# Nanobody substitutions against a mycobacterial ESAT-6-like protein

Target, an ESAT-6-like protein from Mycobacteriaceae: MSSEGLRVTSERLTATASFADQVADELVNEYQRLADDVIELLDGRWTGAAADACRSAWEEWTEGFRLVVRGLHDEATAMEVSASKYDSADEQGASTIQGSTSTL

Starting nanobody, numbered sequentially along the chain: QVQLQESGGGSVQAGGSLRLSCVASGSISGIYRMDWYRQAPGKQRELVAGINRYGFTNYGDFVKGRFTISRDNAKNTVYLQMDSLKPEDTAVYYCAAKEYNDEYLYEYYWGHGTQVTVSS

Backbone model:
């Protein structure tokens, strides 16, 4: 693949990494709105076995949600690491094409 | 943990320009985006511009191309270039940094703010 193809792939990976970070931000914002309501309900006047079960289910779901958010940020990081490998290959290819001088 | 220091605020005439700077220090490796917010007296704090760890930017609707956010990774500094300033832009401008935090999902760090005043 040409140097232009390597650069386009790198740009697409970086853009996808940015989108993953953005999705994580949006999900956390929505989660916090939901969590405020759920925690107020669970910390209020509702007690008993059904309330305890609901609290446990909420806590389990929240832990899974945290893993999803962390996963999105980790995938974004991995995509950027891959993008920088393509950038390095593109720079080496451009240098080779220019030959022994850096003026080109 | 993370300290943010704004500078570059001041007074200008309408139509003028200012450049704000925000220097980040401390444990900054986990920060994935930095933002500028503003708050005028009696109004809620609103997003002006943001830049993520990949250099992608977003702007509040009121900016209309007048402001540009950028960053210098070597200096851990984010800039806000403000052009075509209007009296409505008068506010305290705050730098903010966003970090992922397992306990709270994310954590904001805020600077102390820098005053921008635009006279007619």
């Amino acid at each position: 693949m040409s140097s232009e193809g390597l650069r386009v792939t790198s740009e697409r990976l970086t853009a996808t990494a940015s989108f993953a970070d953005q999705v994580a931000d949006e999900l956390v914002n929505e989660y916090q709105r939901l969590a405020d309501d759920v925690i107020e309900l669970l910390d209020g006047r509702w007690t008993g076995a059904a309330a305890d079960a609901c609290r446990s289910a909420w806590e389990e779901w929240t832990e899974g949600f945290r893993l999803v958010v962390r996963g999105l940020h980790d995938e974004a990081t991995a995509m950027e690491v891959s993008a920088s490998k393509y950038d390095s290959a593109d720079e080496q290819g451009a240098s080779t094409i220019q030959g022994s001088t850096s003026t080109l | 943990q993370v300290q943010l220091q704004e500078s570059g605020g001041g007074s200008v005439q309408a139509g003028g320009s200012l450049r704000l700077s925000c220097v980040a220090s401390g444990s900054i490796s986990g920060i994935y985006r930095m933002d500028w917010y503003r708050q005028a007296p009696g109004k809620q704090r609103e997003l002006v511009a943001g830049i993520n760890r990949y250099g992608f930017t977003n702007y509040g609707d009121f900016v209309k191309g007048r402001f540009t956010i950028s960053r210098d990774n070597a200096k851990n500094t984010v800039y806000l270039q403000m052009d075509s300033l209007k009296p409505e832009d008068t506010a305290v401008y705050y730098c903010a940094a966003k970090e992922y935090n397992d306990e709270y999902l994310y954590e904001y760090y805020w600077g102390h703010g820098t005053q921008v005043t635009v006279s007619s």

All structures and outcomes here came from computational predictions, not from measured structures or affinities.

## Step 1: Y32L and F56Y

The binder's Tyr32, in CDR1, hydrogen-bonded to target Asp25 and lay against Asp25 and His73. Its Phe56, in CDR2, covered target Thr14, Ala15 and Ser18. When Y32L and F56Y were modeled together, the complex was stabilized, and this design became the reference.

Leu32 kept only the His73 contact, Tyr56 shifted to target Gln22, and binder Tyr54 gained contact with Asp21. The hydrogen bond to Asp25 therefore seemed dispensable, although neither substitution could be credited separately.

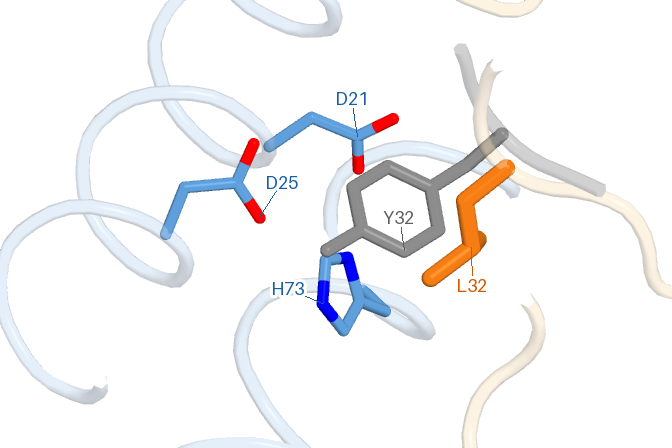
Y32L beside target Asp21, Asp25 and His73, with the old side chain in gray, the new one in orange and target residues in blue. Dashes in these pictures mark polar contacts in a single prediction; the text counts only contacts that most of the models share.

## Step 2: D102Y

The binder's Asp102, in CDR3, formed a salt bridge with target Arg70. Status of D102Y: predicted affinity improved over the reference, and the substitution was carried forward.

Tyr102 hydrogen-bonded to target Glu63, rested against Arg66 and Leu67, and bonded to Arg66 through its own backbone. Binder Tyr56 also moved back to Ala15 and Ser18. A ring covering nonpolar surface while its hydroxyl reached Glu63 probably offered more than the charge pair had.

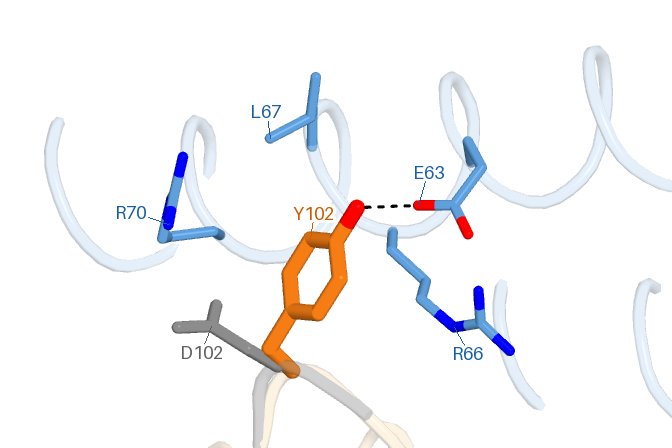
D102Y with target Glu63, Arg66, Leu67 and Arg70.

## Step 3: R53N

The binder's Arg53, in CDR2, made a salt bridge with target Asp21 and hydrogen bonds to Thr77 and the backbone of His73. With R53N, predicted binding deteriorated sharply relative to the reference, which was kept.

The variant could not be placed reliably on the target. Asparagine is short and neutral, so it presumably could neither pair with the charge of Asp21 nor span all three partners.

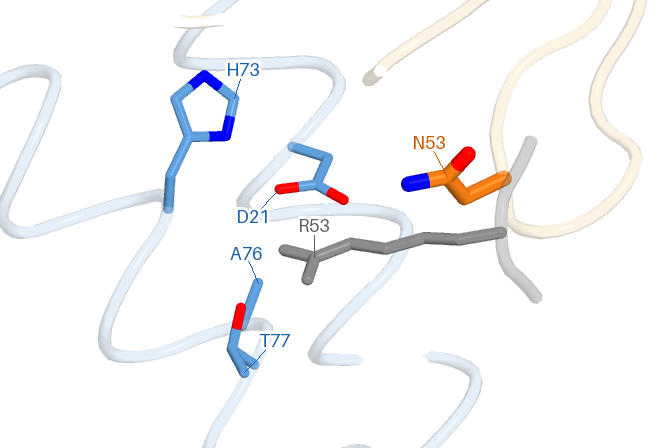
R53N with target Asp21, His73, Ala76 and Thr77.

## Step 4: L32H

The binder's Leu32 rested against target His73. The modeled complex suggested that L32H greatly loosened binding, so leucine stayed.

His32 kept that contact and added a hydrogen bond to His73. Elsewhere, binder Tyr54 lost Thr14 and its bond to the Ala76 backbone, and Tyr56 left Ala15, though new contacts formed with target Asp21, Gln22 and Arg70. These exchanges did not readily explain so large a drop.

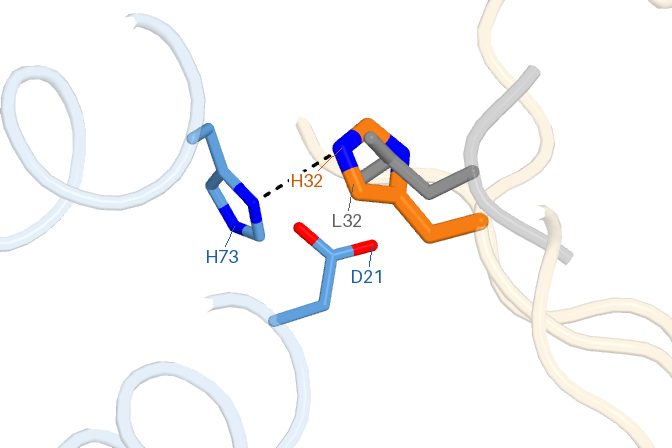
L32H with target Asp21 and His73.

## Step 5: Y56D

The binder's Tyr56 lay over target Ala15 and Ser18. When Y56D was modeled, the complex was destabilized, and the reference was unchanged.

Asp56 only grazed Ser18. Binder Asn52 lost its hydrogen bond to Ser18, and Tyr54 traded its bond to the Ala76 backbone for one to Asp21. A short, charged side chain was probably a poor cover for this patch of small, uncharged residues.

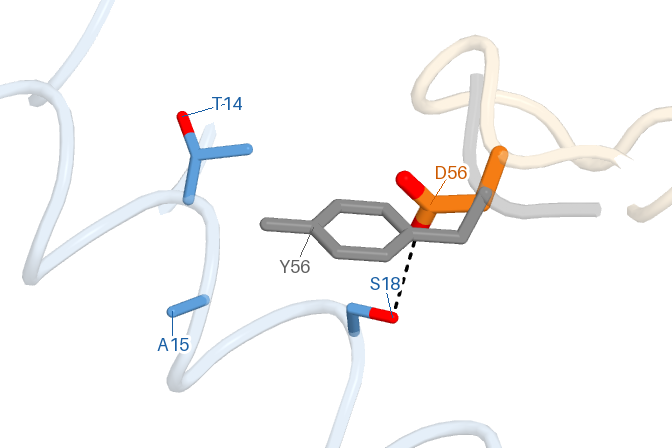
Y56D with target Thr14, Ala15 and Ser18.

## Step 6: Y100V and L105T

In CDR3, the binder's Tyr100 contacted target Val69, Arg70 and His73 and hydrogen-bonded to the Arg66 backbone. Its Leu105 sat against target Val28, Tyr31, Phe65, Arg66 and Val69. Status of Y100V with L105T: predicted affinity fell far below that of the reference, and both were dropped.

No dependable binding arrangement emerged. Both replacements were smaller and branched close to the backbone, which likely removed much of the loop's nonpolar contact. Their individual costs could not be separated.

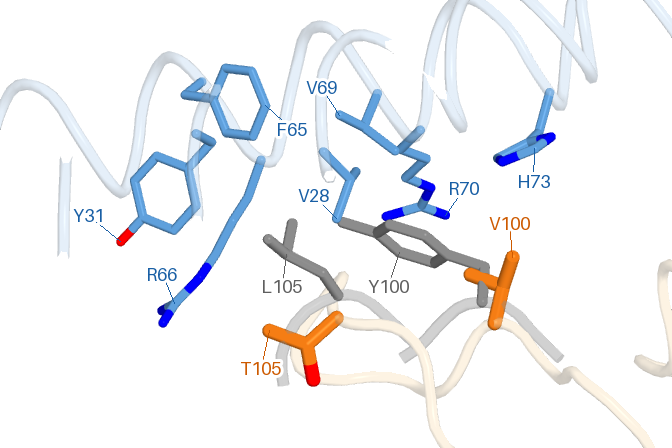
Y100V and L105T with target Val28, Tyr31, Phe65, Arg66, Val69, Arg70 and His73.

## Step 7: R53V and Y102D

The binder's Arg53 linked target Asp21, His73 and Thr77, while its Tyr102 engaged Glu63, Arg66 and Leu67. For R53V with Y102D, computed binding deteriorated severely, and the reference stood.

The model gave no trustworthy placement. The design from step 1 had docked with Asp102 and differed from this one only at position 53. That pointed to valine, whose side chain can form neither salt bridges nor hydrogen bonds, as the reason the placement was lost.

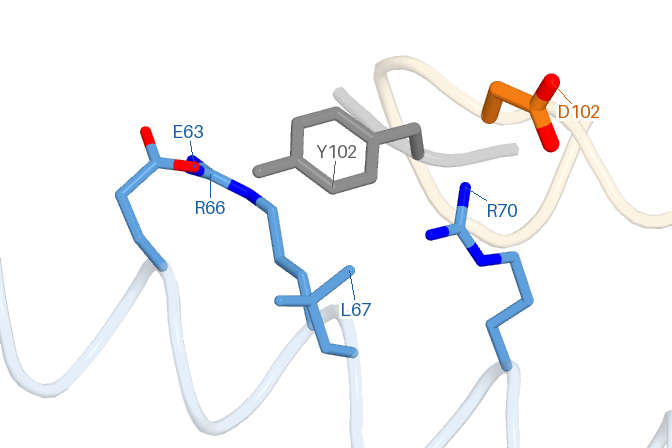
Y102D, with the variant laid onto the earlier design's pose, beside target Glu63, Arg66, Leu67 and Arg70.

## Step 8: Y54R and Y102R

The binder's Tyr54, in CDR2, contacted target Thr14, Ala17, Ser18 and Glu80 and hydrogen-bonded to the Ala76 backbone. Its Tyr102 still met Glu63, Arg66 and Leu67. Modeling suggested that Y54R with Y102R loosened binding considerably, so neither was adopted.

The complex was too uncertain for contacts to be assigned. Two rings were lost at once, and Arg102 would have brought positive charge near target Arg66 and Arg70. Either substitution could have been responsible.

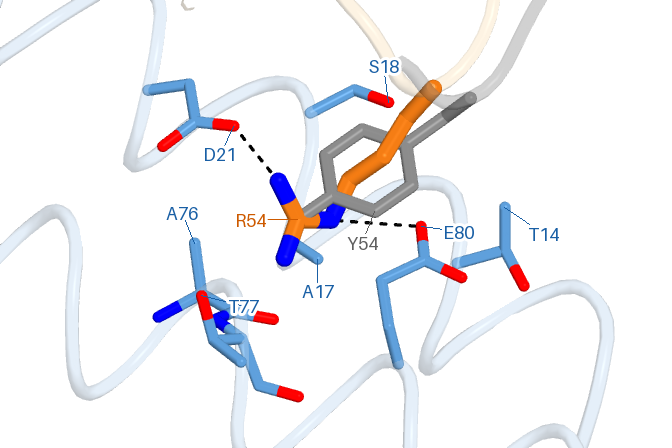
Y54R with target Thr14, Ala17, Ser18, Asp21, Ala76, Thr77 and Glu80.

## Step 9: R53S and Y54M

The binder's Arg53 bonded to target Asp21, His73 and Thr77, and its neighbor Tyr54 touched Thr14, Ala17, Ser18, Ala76 and Glu80. When R53S and Y54M were modeled, the complex was strongly destabilized, leaving the reference in place.

Again the binder found no convincing position. Every replacement of Arg53 had ended this way, consistent with a need for its length and charge. The effect of Met54 itself remained unknown.

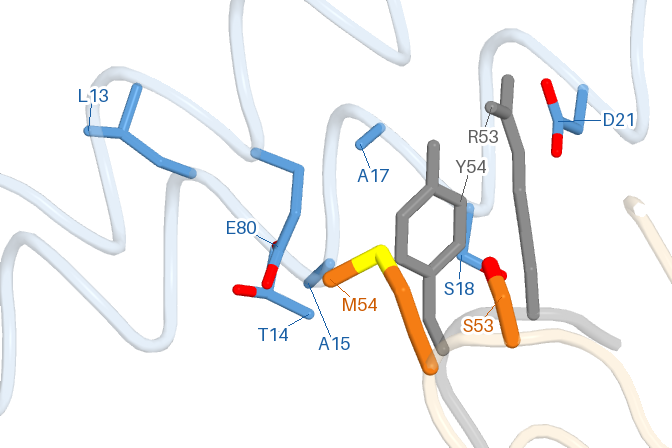
R53S and Y54M, with the variant laid onto the earlier design's pose, near target Leu13, Thr14, Ala15, Ala17, Ser18, Asp21 and Glu80.

## Step 10: E103D

The binder's Glu103, in CDR3, made only marginal contact with target Arg66. Status of E103D: predicted affinity diminished versus the reference, and glutamate was retained.

Asp103 brushed Arg66 just as lightly, so the contacts did not explain the loss. The shorter side chain may have been less able to bring its charge toward the arginine.

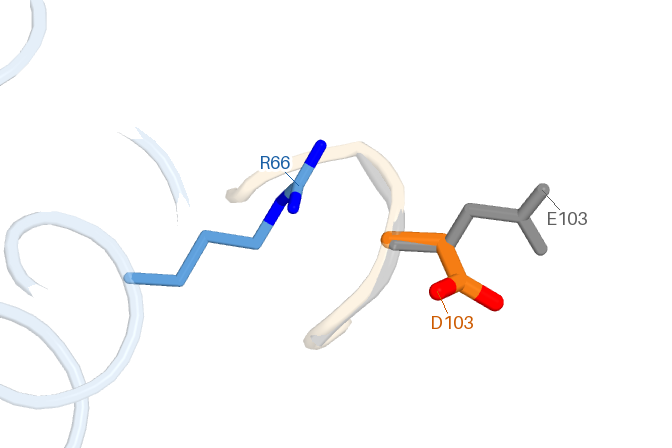
E103D with target Arg66.

## Step 11: Y56I

The binder's Tyr56 covered target Ala15 and Ser18. With Y56I, predicted binding deteriorated relative to the reference, and the substitution was set aside.

Ile56 scarcely reached Ser18. Binder Tyr54 switched its hydrogen bond from Ala76 to Asp21, and Tyr102 gained contact with Arg70 but lost its backbone bond to Arg66. Since nonpolar isoleucine and charged aspartate both fell short, reach seemed to matter at this position.

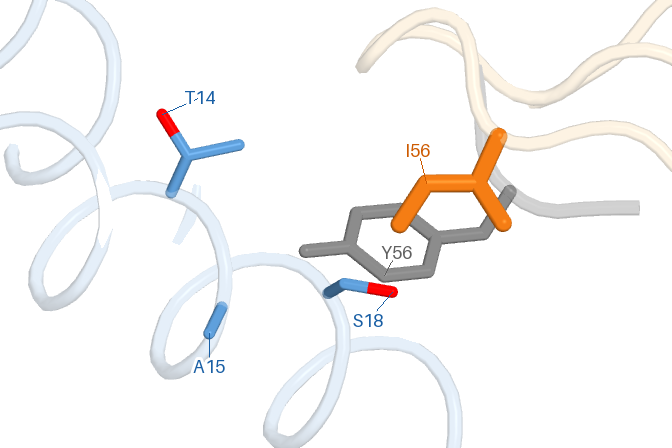
Y56I with target Thr14, Ala15 and Ser18.

## Step 12: L105F

The binder's Leu105 sat against target Val28, Tyr31, Phe65, Arg66 and Val69. The modeled complex suggested that L105F tightened binding, and this design became the reference.

Phe105 touched the same residues, and its larger ring probably filled this mostly hydrophobic, partly aromatic patch more fully. Binder Tyr100 and Tyr102 lost their hydrogen bonds with Arg66, while Glu103 gained one through its backbone. Tyr102 also picked up Arg70, and Tyr54 bonded to Asp21 in place of Ala76.

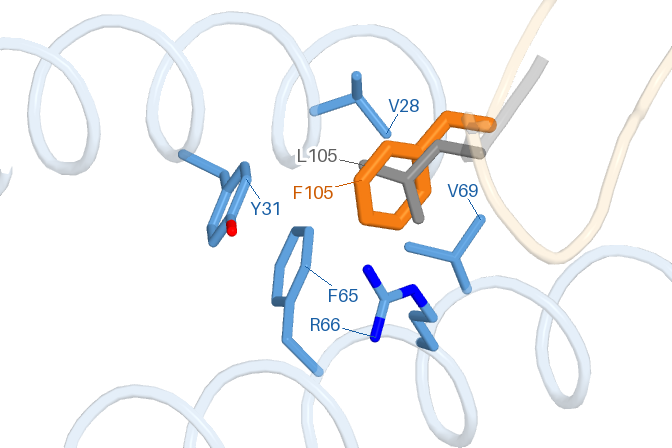
L105F with target Val28, Tyr31, Phe65, Arg66 and Val69.

## Step 13: Y54F and Y102D

The binder's Tyr54 now contacted target Thr14, Ala17, Ser18 and Glu80 and hydrogen-bonded to Asp21. Its Tyr102 hydrogen-bonded to Glu63 and lay along Arg66, Leu67 and Arg70. When Y54F and Y102D were modeled, the complex was destabilized, and the reference was kept.

Phe54 held most of the ring contacts, losing Asp21 and gaining Ala76. Asp102 regained the Arg70 salt bridge and a backbone bond to Arg66, but gave up Glu63 and Leu67. Step 2 made Y102D the likelier cause, though this pair alone could not establish it.

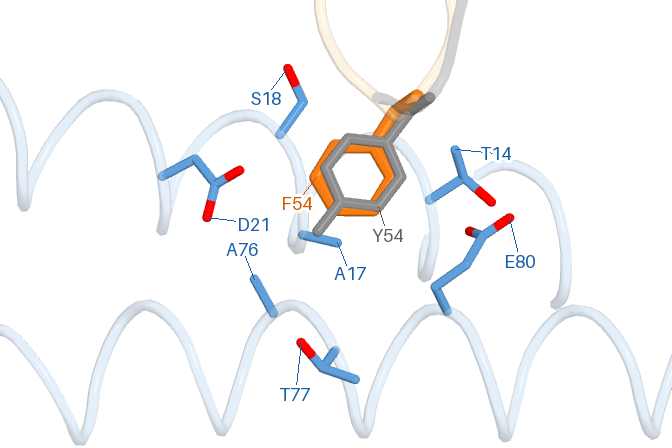
Y54F with target Thr14, Ala17, Ser18, Asp21, Ala76, Thr77 and Glu80.

## Step 14: Y56M

In the current reference, the binder's Tyr56 touched target Thr14, Ala15 and Ser18. Status of Y56M: predicted affinity was about the same, and tyrosine stayed.

Met56 kept contact with Thr14 and Ser18. Its long, flexible side chain apparently reached a surface that aspartate and isoleucine had largely missed, suggesting that a ring was not required.

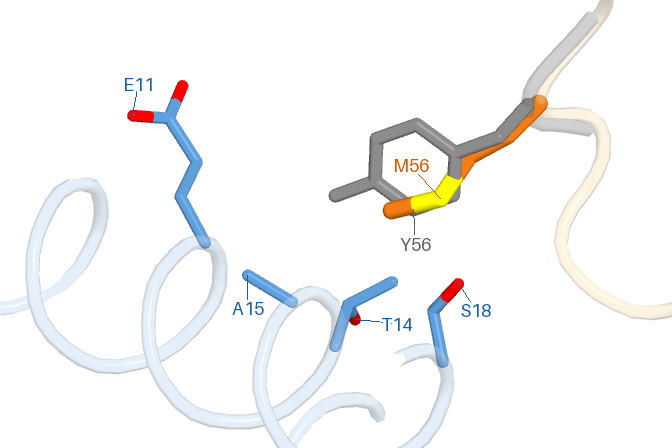
Y56M with target Glu11, Thr14, Ala15 and Ser18.

## Step 15: Y54F

The binder's Tyr54 lay against target Thr14, Ala17, Ser18 and Glu80, with a hydrogen bond to Asp21. For Y54F alone, computed binding persisted essentially unchanged, so the reference was not replaced.

Phe54 contacted Ala17, Ser18, Ala76 and Glu80, while binder Tyr56 gained a hydrogen bond to the Ala15 backbone. The hydroxyl at position 54 thus appeared optional, which tied the loss in step 13 to Y102D.

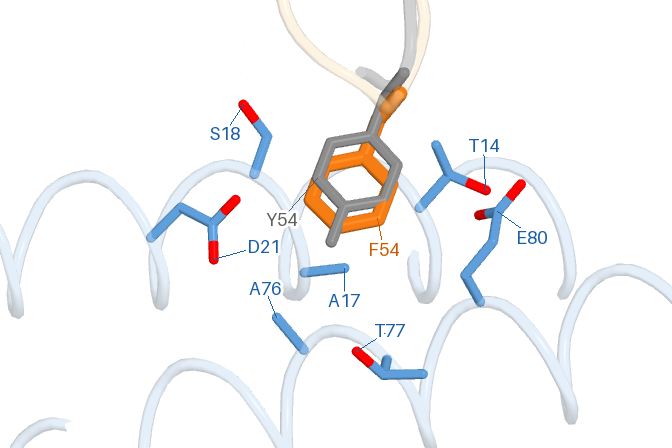
Y54F with target Thr14, Ala17, Ser18, Asp21, Ala76, Thr77 and Glu80.

## Step 16: Y106N

The binder's Tyr106, in CDR3, contacted target Asp25, Val28 and His73, hydrogen-bonding to His73 and the Asp25 backbone. The modeled complex suggested that Y106N loosened binding substantially, and it was not kept.

Asn106 only skimmed Asp25 and Val28 and made neither hydrogen bond. Although polar, it was probably too short to bridge Asp25 and His73 or to cover Val28.

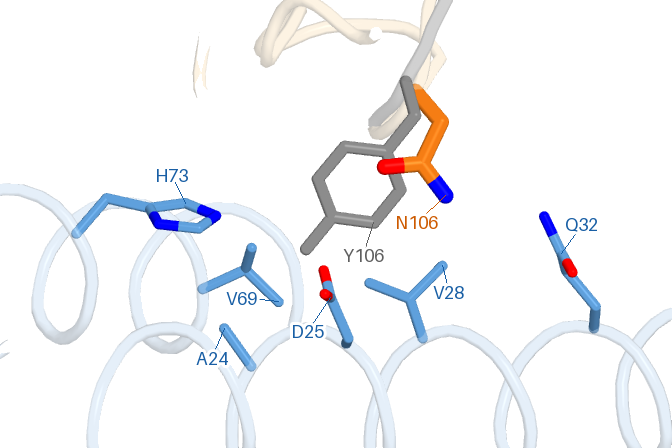
Y106N with target Ala24, Asp25, Val28, Gln32, Val69 and His73.

## The resulting design

The best design came from step 12 and carried Y32L, F56Y, D102Y and L105F. Its predicted binding was far better than that of the starting nanobody, and its interface was modeled with moderate confidence.

Final sequence: QVQLQESGGGSVQAGGSLRLSCVASGSISGILRMDWYRQAPGKQRELVAGINRYGYTNYGDFVKGRFTISRDNAKNTVYLQMDSLKPEDTAVYYCAAKEYNYEYFYEYYWGHGTQVTVSS

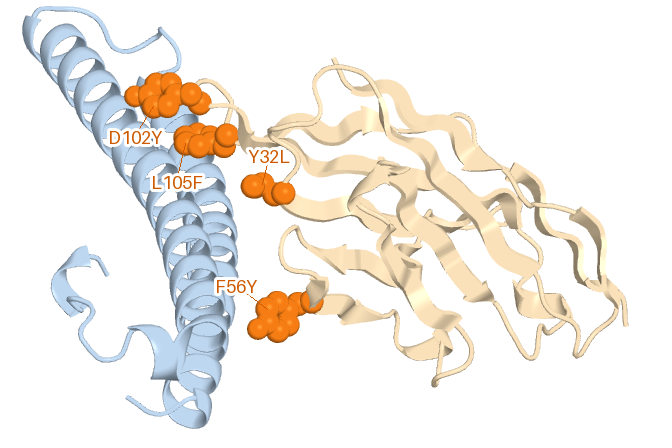
The whole final complex, with the target in pale blue, the binder in pale orange and side chains that differ from the start as orange spheres.

## What the predictions favored

On this helical surface, the predictions favored a long, positive anchor at binder position 53, where arginine joined target Asp21, His73 and Thr77. Beside it, position 54 accepted either tyrosine or phenylalanine over Ala17, Ser18 and Glu80. Position 56 needed enough reach to cover the area around Ser18, which tyrosine or methionine supplied.

In CDR3, they favored large rings: phenylalanine at 105 on the patch around target Val28, Tyr31, Phe65 and Val69, tyrosine at 106 between Asp25 and His73, and tyrosine at 102 along Glu63, Arg66, Leu67 and Arg70. Binder Tyr100 also contacted Arg70 and His73, but was never changed alone. Glutamate was preferred to aspartate at 103, where it ended in a salt bridge with Arg66. The binder's Asn52 and Lys98 paired with target Ser18 and Asp25, respectively, and went untested.

The predictions argued against replacing Arg53 with a shorter neutral residue, shrinking Tyr106, or putting aspartate or isoleucine at 56. They also disfavored histidine at 32 and aspartate at 102, even though one offered a hydrogen bond and the other a salt bridge.